# Mutating a nanobody against an archaeal TusA family sulfurtransferase

The nanobody covers a mostly helical face of its target, an archaeal sulfurtransferase of the TusA family. This surface has a hydrophobic middle, formed by a tryptophan, aliphatic side chains and a proline-bearing loop, with an acidic patch on one side and arginines along the rim. Nothing here is measured in a laboratory: the structures are computed, and each outcome reflects a model's assessment of the interface.

Target sequence: MVEVLDCKGMMCPMPIVQLAKKMRTMKVGDELELLSDDVGSREDVPSWCQRTGNQLVEAKESGGVFSYRIRKLK

Starting nanobody: QVQLQESGGGLVQAGGSLRLSCAASGNLSNVFYMGWYRQAPGKERELVAGIHSNGNTFYADSVKGRFTISRDNAKNTVYLQMNSLKPEDTAVYYCAVILFDEDGEDDLSVYWGQGTQVTVSS

Backbone model:
């Protein structure tokens, strides 16, 4: 099951701060879906995944809301 | 462990320009992002502009085309060039630095400056 981390209403850098905190509670192999309406997340989330060695499985945008599915690899 | 020193604020007439500087010192080995935020009286703090360590920049819609963020990596300093200033730009402007924590307790640490006042008169 993919947990949803709802960060709508937060602006950069708060969505990735919340993402980092949530990931620390997750097990390797778990996935989460991060929701954001902050356009800065389009740079922040991929950069965070690349820097930390976690997988950005899917990124979608609809109606001003960005959805990122991220798999914990470490 | 990181100190931020903003400068360049002040009073300016509408249509004028200011350049803000934010000098960062301390342990800056894992910078993810440096940016500018502002807070007007009675309002929430909002993002103005940011620059990632890879050089990519981001701007709030309200400042696009008027403000430019830049960085001098040798000095660990970011700048915000503010042109065509409007009274609506009046706020305290804060610098922030976001770092990855190598210990891994929280992957990110955020440091804030004390702020510099920008006042744009009509």
């Amino acid at each position: 099951m993919v947990e949803v981390l709802d960060c709508k209403g937060m602006m950069c850098p708060m969505p990735i701060v919340q993402l980092a905190k949530k990931m620390r509670t997750m097990k390797v192999g778990d996935e989460l879906e991060l929701l954001s309406d902050d356009v800065g997340s389009r740079e922040d989330v991929p950069s965070w995944c690349q820097r930390t060695g976690n997988q950005l499985v899917e990124a979608k945008e609809s109606g001003g809301v960005f959805s990122y599915r991220i798999r914990k690899l470490k | 462990q990181v100190q931020l020193q903003e400068s360049g604020g002040g009073l300016v007439q509408a249509g004028g320009s200011l350049r803000l500087s934010c000098a960062a010192s301390g342990n800056l080995s894992n910078v993810f992002y440096m940016g500018w935020y502002r807070q007007a009286p009675g309002k929430e703090r909002e993002l103005v502009a940011g620059i990632h360590s890879n050089g990519n920049t981001f701007y709030a819609d309200s400042v696009k085309g008027r403000f430019t963020i830049s960085r001098d990596n040798a000095k660990n300093t970011v700048y915000l060039q503010m042109n065509s200033l409007k009274p609506e730009d009046t706020a305290v402007y804060y610098c922030a630095v976001i770092l990855f924590d190598e210990d891994g307790e929280d992957d990110l640490s955020v440091y804030w400056g004390q702020g510099t006042q920008v006042t744009v008169s009509s």

Numbering is sequential along each chain and follows no antibody scheme. Mutations are always in the nanobody, and each variant is compared with the baseline, the best design up to that point.

At the start, the nanobody's Phe32 (CDR1) and Phe100 (CDR3) flank the target's Trp48. CDR2 faces the target's Glu43 and Asp44, acidic CDR3 residues pair with its Arg24, and framework Tyr37 lies against its Met11–Pro13 loop.

## Asp107Gln

Asp107Gln, in CDR3, ranks better and becomes the baseline. The aspartate forms a salt bridge with the target's Arg24, whereas glutamine lies against Arg24 and Ala20 and hydrogen-bonds to the Ala20 backbone. The longer, neutral amide seems to fit this helix well enough to outweigh the lost charge pair.

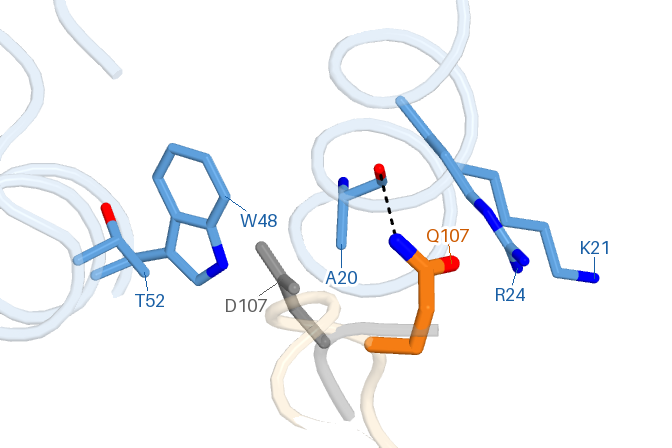
Asp107Gln near the target's Ala20 and Arg24, with the old side chain gray, the new one orange and target residues blue. In every panel, a dashed line is a polar contact in that particular model; the discussion ignores those that don't recur across predictions.

## His52Tyr/Glu105Trp

With His52Tyr/Glu105Trp, predicted affinity is lower. In the baseline, His52 of CDR2 hydrogen-bonds to the target's Asp44, and Glu105 of CDR3 rests against its Arg24. Both replacements add bulk, but the model cannot place this variant reliably, so the cause stays open.

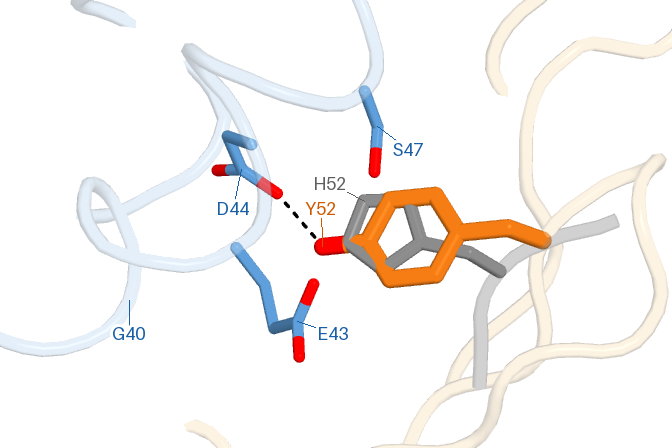
His52Tyr beside the target's Glu43, Asp44 and Ser47.

## Tyr33Arg/Gly104Glu

Tyr33Arg/Gly104Glu ranks far better, and both mutations are carried forward. In CDR1, Tyr33 touches the target's Cys12, while arginine forms a salt bridge with its Asp44. In CDR3, Gly104 has no lasting contact, while glutamate pairs with the target's Arg24. Each mutation supplies a complementary charge, and their shares of the gain cannot be separated.

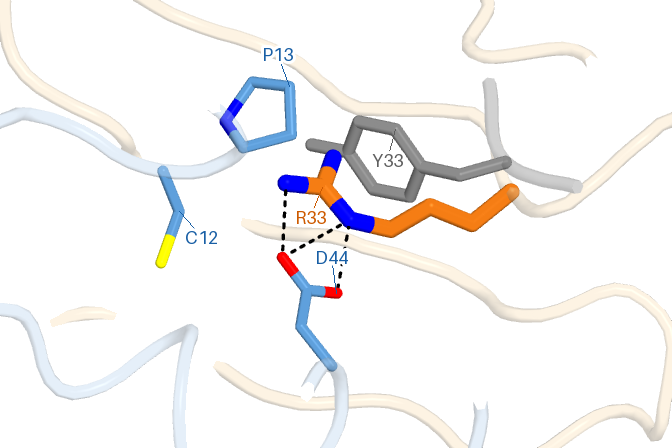
Tyr33Arg with the target's Cys12, Pro13 and Asp44.

## Arg33Pro/Phe58Val

Predicted affinity is far lower for Arg33Pro/Phe58Val. Proline cannot keep the salt bridge to the target's Asp44, and valine offers less surface than the CDR2 ring that covers its Gly40 and Glu43. No dependable structure emerges, so these explanations rest on chemistry alone.

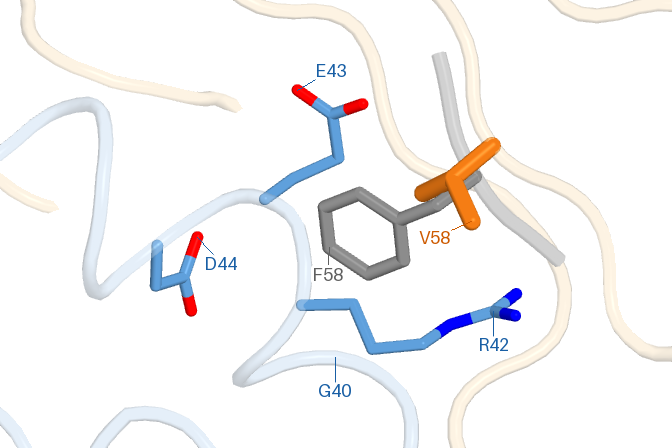
Phe58Val near the target's Gly40, Arg42, Glu43 and Asp44.

## Arg33Glu/His52Arg

The Arg33Glu/His52Arg variant ranks far worse. Arg52 takes over the salt bridge to the target's Asp44 and hydrogen-bonds to its Ser47 and Glu43 backbone. However, Glu33 puts a negative charge next to Asp44, and the nanobody's Asn30 and Val31 lose their hydrogen bonds to the target's Arg51. Repulsion and a disturbed CDR1 plausibly outweigh the new contacts.

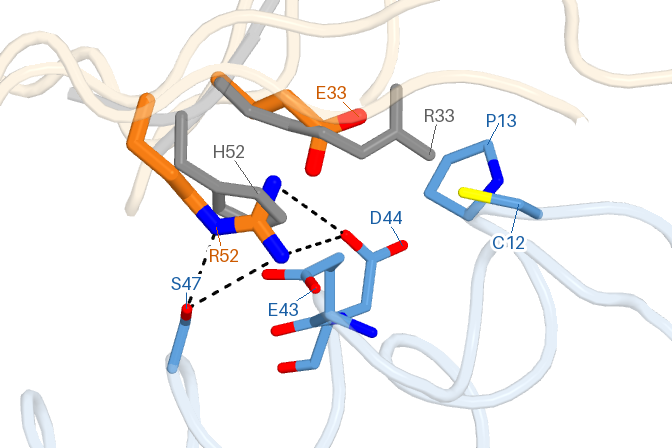
His52Arg and Arg33Glu around the target's Glu43, Asp44 and Ser47.

## Asp106Gly

Asp106Gly leaves predicted affinity about the same, and the baseline keeps its aspartate. This CDR3 position hydrogen-bonds to the target's Trp48 through its backbone, which glycine also does. Side-chain contact with the target's Thr52 disappears and apparently matters little.

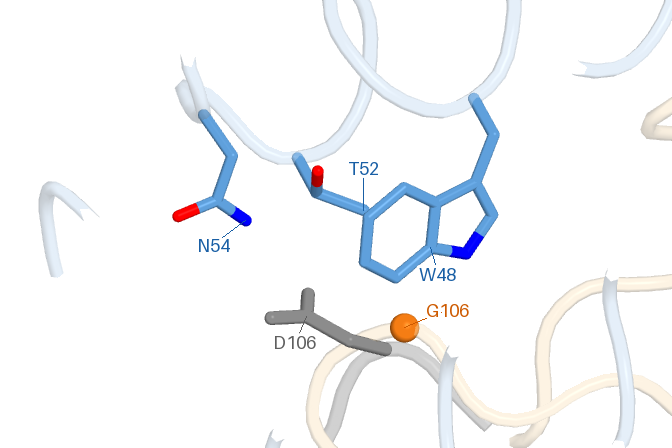
Asp106Gly next to the target's Trp48, Thr52 and Asn54.

## Phe58Tyr/Val110Phe

Phe58Tyr/Val110Phe gives a far lower predicted affinity. Tyr58 keeps the contacts with the target's Gly40 and Glu43 and adds Val39, while Phe110 in CDR3 meets its Pro13, as valine does. Elsewhere, the nanobody's Asp106 and Leu108 let go of the target's Trp48. Extra bulk may shift CDR3, though either mutation could be responsible.

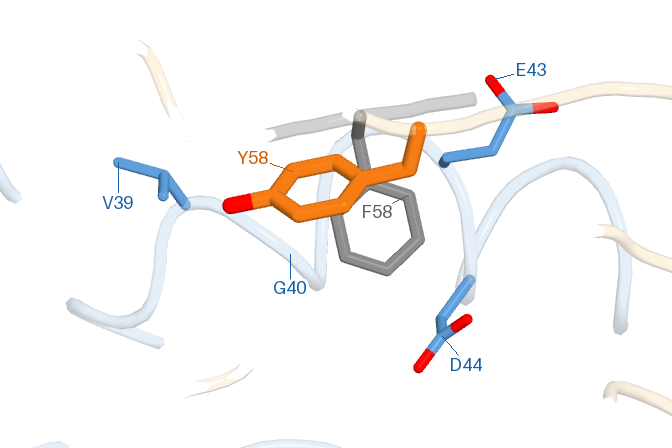
Phe58Tyr with the target's Val39, Gly40, Glu43 and Asp44.

## Arg33His/Asp106Val

Combining Arg33His with Asp106Val ranks far worse. Histidine reduces the salt bridge with the target's Asp44 to a hydrogen bond, and the nanobody's Asn30, Val31 and Ser53 all lose their bonds to the target's Arg51. Val106 keeps the backbone bond to the target's Trp48. Since position 106 tolerates glycine, the shorter, largely neutral histidine is the likelier cause.

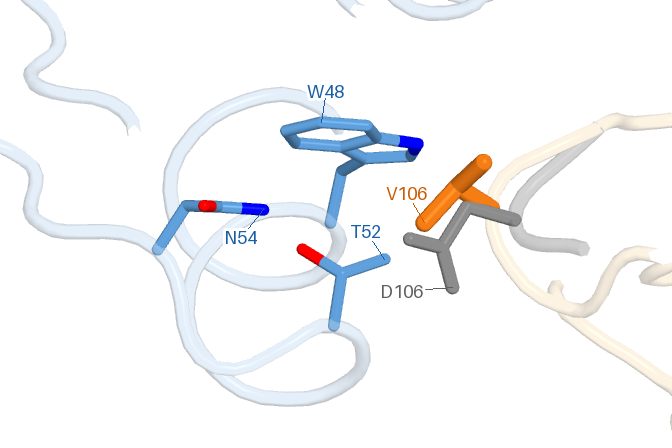
Asp106Val beside the target's Trp48, Thr52 and Asn54.

## Phe32Tyr/Leu108Ala

For Phe32Tyr/Leu108Ala, predicted affinity is far lower. Phe32 sits against the target's Asp44, Ser47 and Trp48, and Leu108 in CDR3 against its Ile16 and Trp48. Adding a hydroxyl to one and shortening the other could spoil this hydrophobic center, but the modelled arrangement is too uncertain to tell.

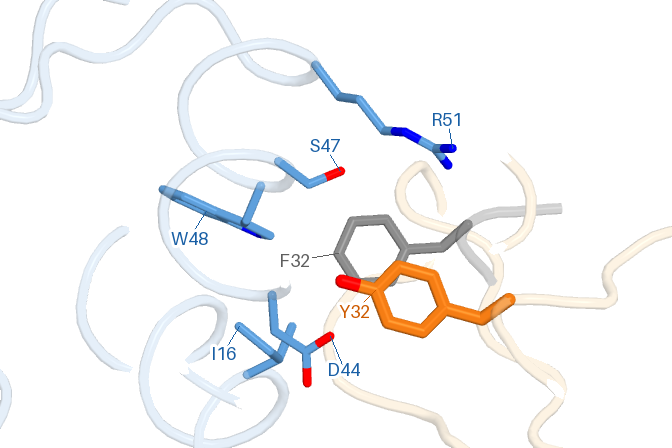
Phe32Tyr among the target's Ile16, Asp44, Ser47, Trp48 and Arg51.

## Gln107Tyr/Val110Thr

Gln107Tyr/Val110Thr ranks worse. Tyrosine spreads across the target's Ala20, Lys21 and Arg24 but lacks glutamine's hydrogen bond to the Ala20 backbone. The more polar Thr110 only grazes the target's Pro13, which valine contacts fully. Either loss could account for the drop.

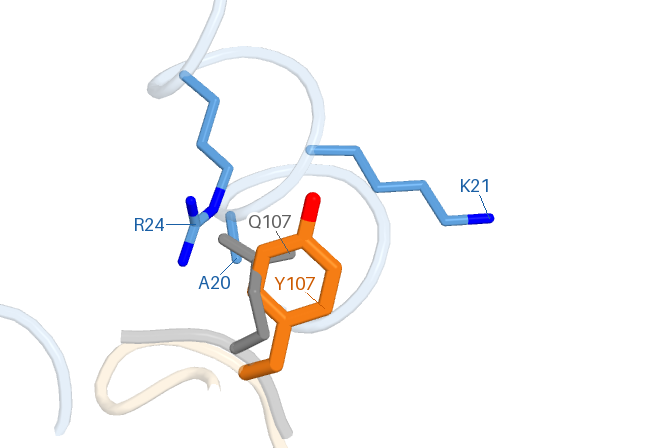
Gln107Tyr along the target's Ala20, Lys21 and Arg24.

## His52Tyr/Ile98Met

Pairing His52Tyr with Ile98Met lowers predicted affinity. Tyr52 still hydrogen-bonds to the target's Asp44 and adds a bond to its backbone, while Met98 in CDR3 extends from the target's Pro13 to its Ile16. These gains do not explain the result. The cost may lie in CDR1, where Phe32 and Arg33 sit less closely against the target's Asp44.

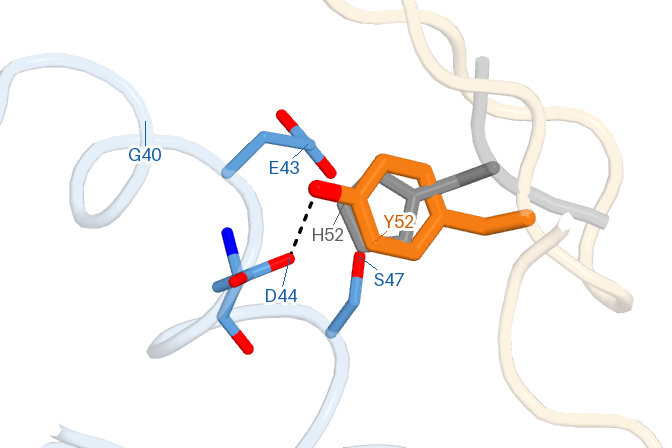
His52Tyr facing the target's Gly40, Glu43, Asp44 and Ser47.

## His52Thr/Gln107Asp

His52Thr/Gln107Asp also ranks worse than the baseline. The small threonine retains only the target's Glu43, giving up Asp44 and Ser47. Asp107 scarcely reaches the target's Ala20 and Arg24 and loses the backbone hydrogen bond. Both side chains appear too short for their sites.

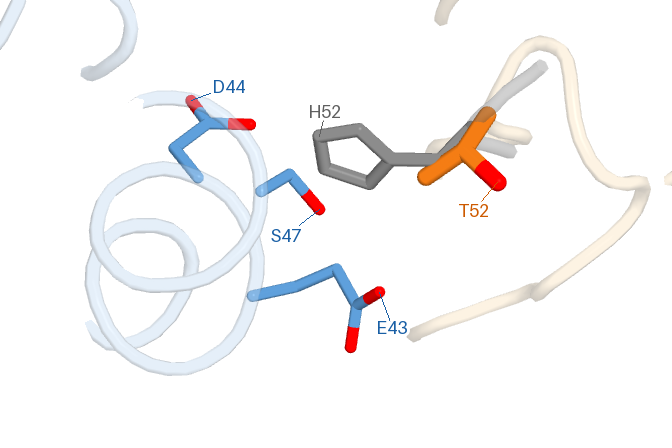
His52Thr near the target's Glu43, Asp44 and Ser47.

## Val31Ile/Gln107Asp

Predicted affinity is lower with Val31Ile/Gln107Asp. Ile31 in CDR1 preserves valine's backbone hydrogen bond to the target's Arg51. Asp107 regains its salt bridge to the target's Arg24 at the expense of the Ala20 contacts. This reverses the earlier Asp107Gln gain, making position 107 the likelier source of the decline.

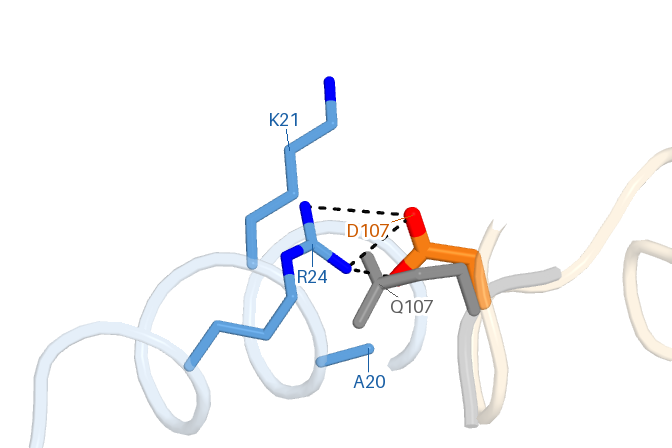
Gln107Asp with the target's Ala20, Lys21 and Arg24.

## Phe58Gly/Tyr59Asn

The CDR2 pair Phe58Gly/Tyr59Asn ranks far worse. Without its ring, position 58 leaves the target's Gly40 and hardly meets Glu43. Position 59 only brushes the target's Val39 with either side chain. Losing the ring is the more evident cost, although Asp106 and Leu108 in CDR3 also release the target's Trp48.

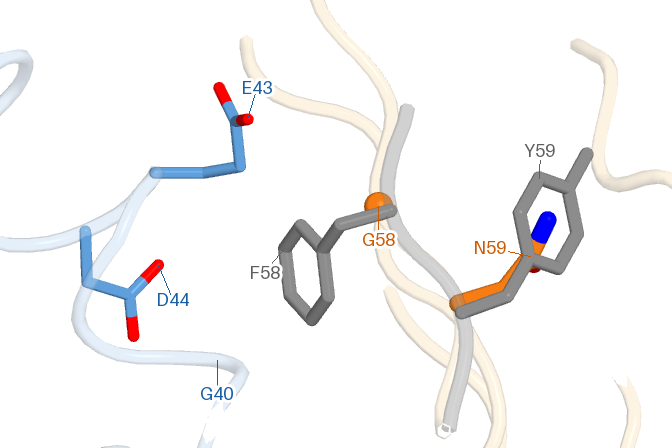
Phe58Gly and Tyr59Asn near the target's Gly40, Glu43 and Asp44.

## Arg33Tyr/Asn56Leu

With Arg33Tyr/Asn56Leu, predicted affinity is far lower. Restoring tyrosine removes the charge that pairs with the target's Asp44, and leucine in CDR2 cannot make asparagine's hydrogen bond to its Glu43. Less polar residues probably suit this acidic patch poorly, though the model settles on no clear binding mode.

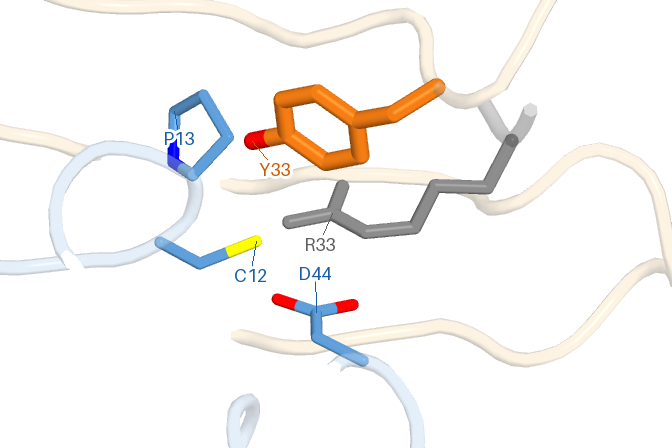
Arg33Tyr beside the target's Cys12, Pro13 and Asp44.

## Asn56Gly/Leu108Phe

Asn56Gly/Leu108Phe ranks far worse. Glycine removes the side chain that bonds to the target's Glu43, and phenylalanine puts a rigid ring where leucine fits between its Ile16 and Trp48. Crowding is possible, but there is no trustworthy structure to check it against.

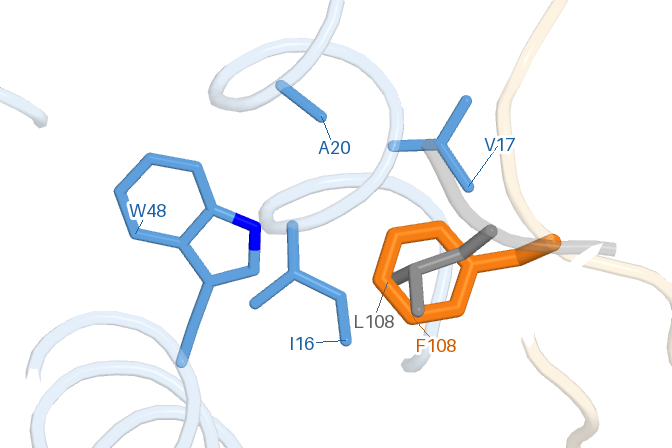
Leu108Phe among the target's Ile16, Val17, Ala20 and Trp48.

## His52Phe/Asn54Asp

His52Phe/Asn54Asp, both in CDR2, has higher predicted affinity and becomes the baseline. Phe52 covers the target's Glu43, Asp44 and Ser47 without histidine's hydrogen bond, and the nanobody's position 54 makes no lasting contact before or after. Phe32 gains the target's Ile16 and Arg51, and Leu108 gains its Val17, while Asn56 loses its bond to the target's Glu43. Better seating of the hydrophobic center may explain the gain, but neither mutation is tested alone.

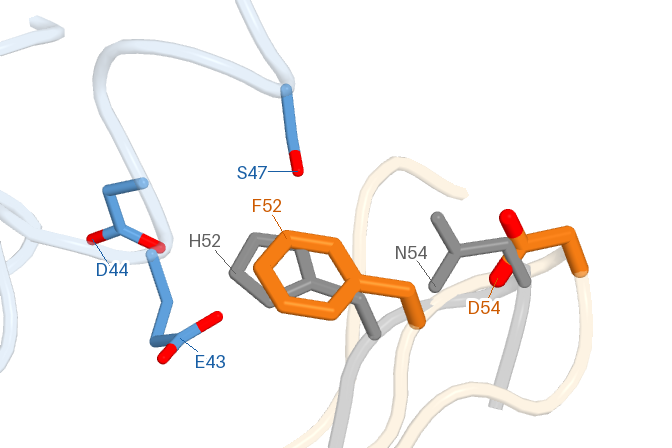
His52Phe and Asn54Asp near the target's Glu43, Asp44 and Ser47.

## Tyr33Arg/His52Phe/Asn54Asp/Gly104Glu/Asp107Gln

The best design carries these five mutations. It ranks far better than the starting nanobody, and the model is confident in its interface.

Final nanobody: QVQLQESGGGLVQAGGSLRLSCAASGNLSNVFRMGWYRQAPGKERELVAGIFSDGNTFYADSVKGRFTISRDNAKNTVYLQMNSLKPEDTAVYYCAVILFDEDEEDQLSVYWGQGTQVTVSS

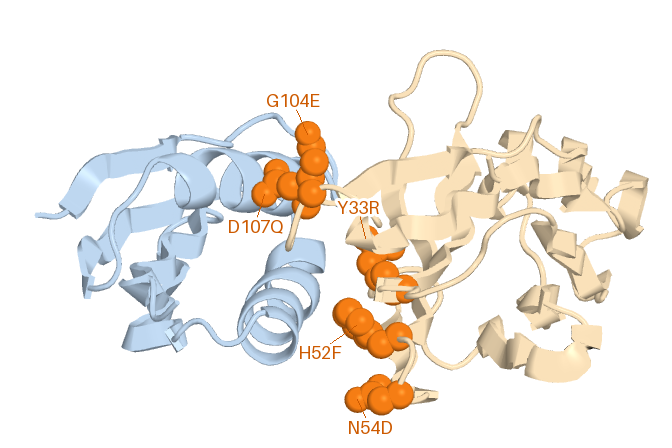
The final complex, with the target pale blue, the nanobody pale orange and side chains that differ from the start as orange spheres.

The predictions favor a hydrophobic center bordered by complementary charges. Nanobody Phe32, Phe100 and Leu108 surround the target's Trp48, while Tyr37, Ile98 and Val110 cover its Met11–Pro13 loop. Along the rim, Asn30, Ser53 and the Val31 backbone hydrogen-bond to the target's Arg51.

At the acidic patch, the predictions favor arginine at nanobody position 33, paired with the target's Asp44, and phenylalanines at 52 and 58. At the target's Arg24, they favor glutamate at 104 for the salt bridge and glutamine at 107 to reach the Ala20 backbone. Position 106 can do without its side chain, although in the final model it joins Glu105 in pairing with the target's Lys74.

Substitutions to avoid, on these predictions, include losing or reversing the charge at 33, returning 107 to aspartate, removing the ring at 58 and resizing Leu108 or Val110. Only the preference for glutamine over aspartate at 107 is isolated by a single mutation; the other cautions are inferred from pairs.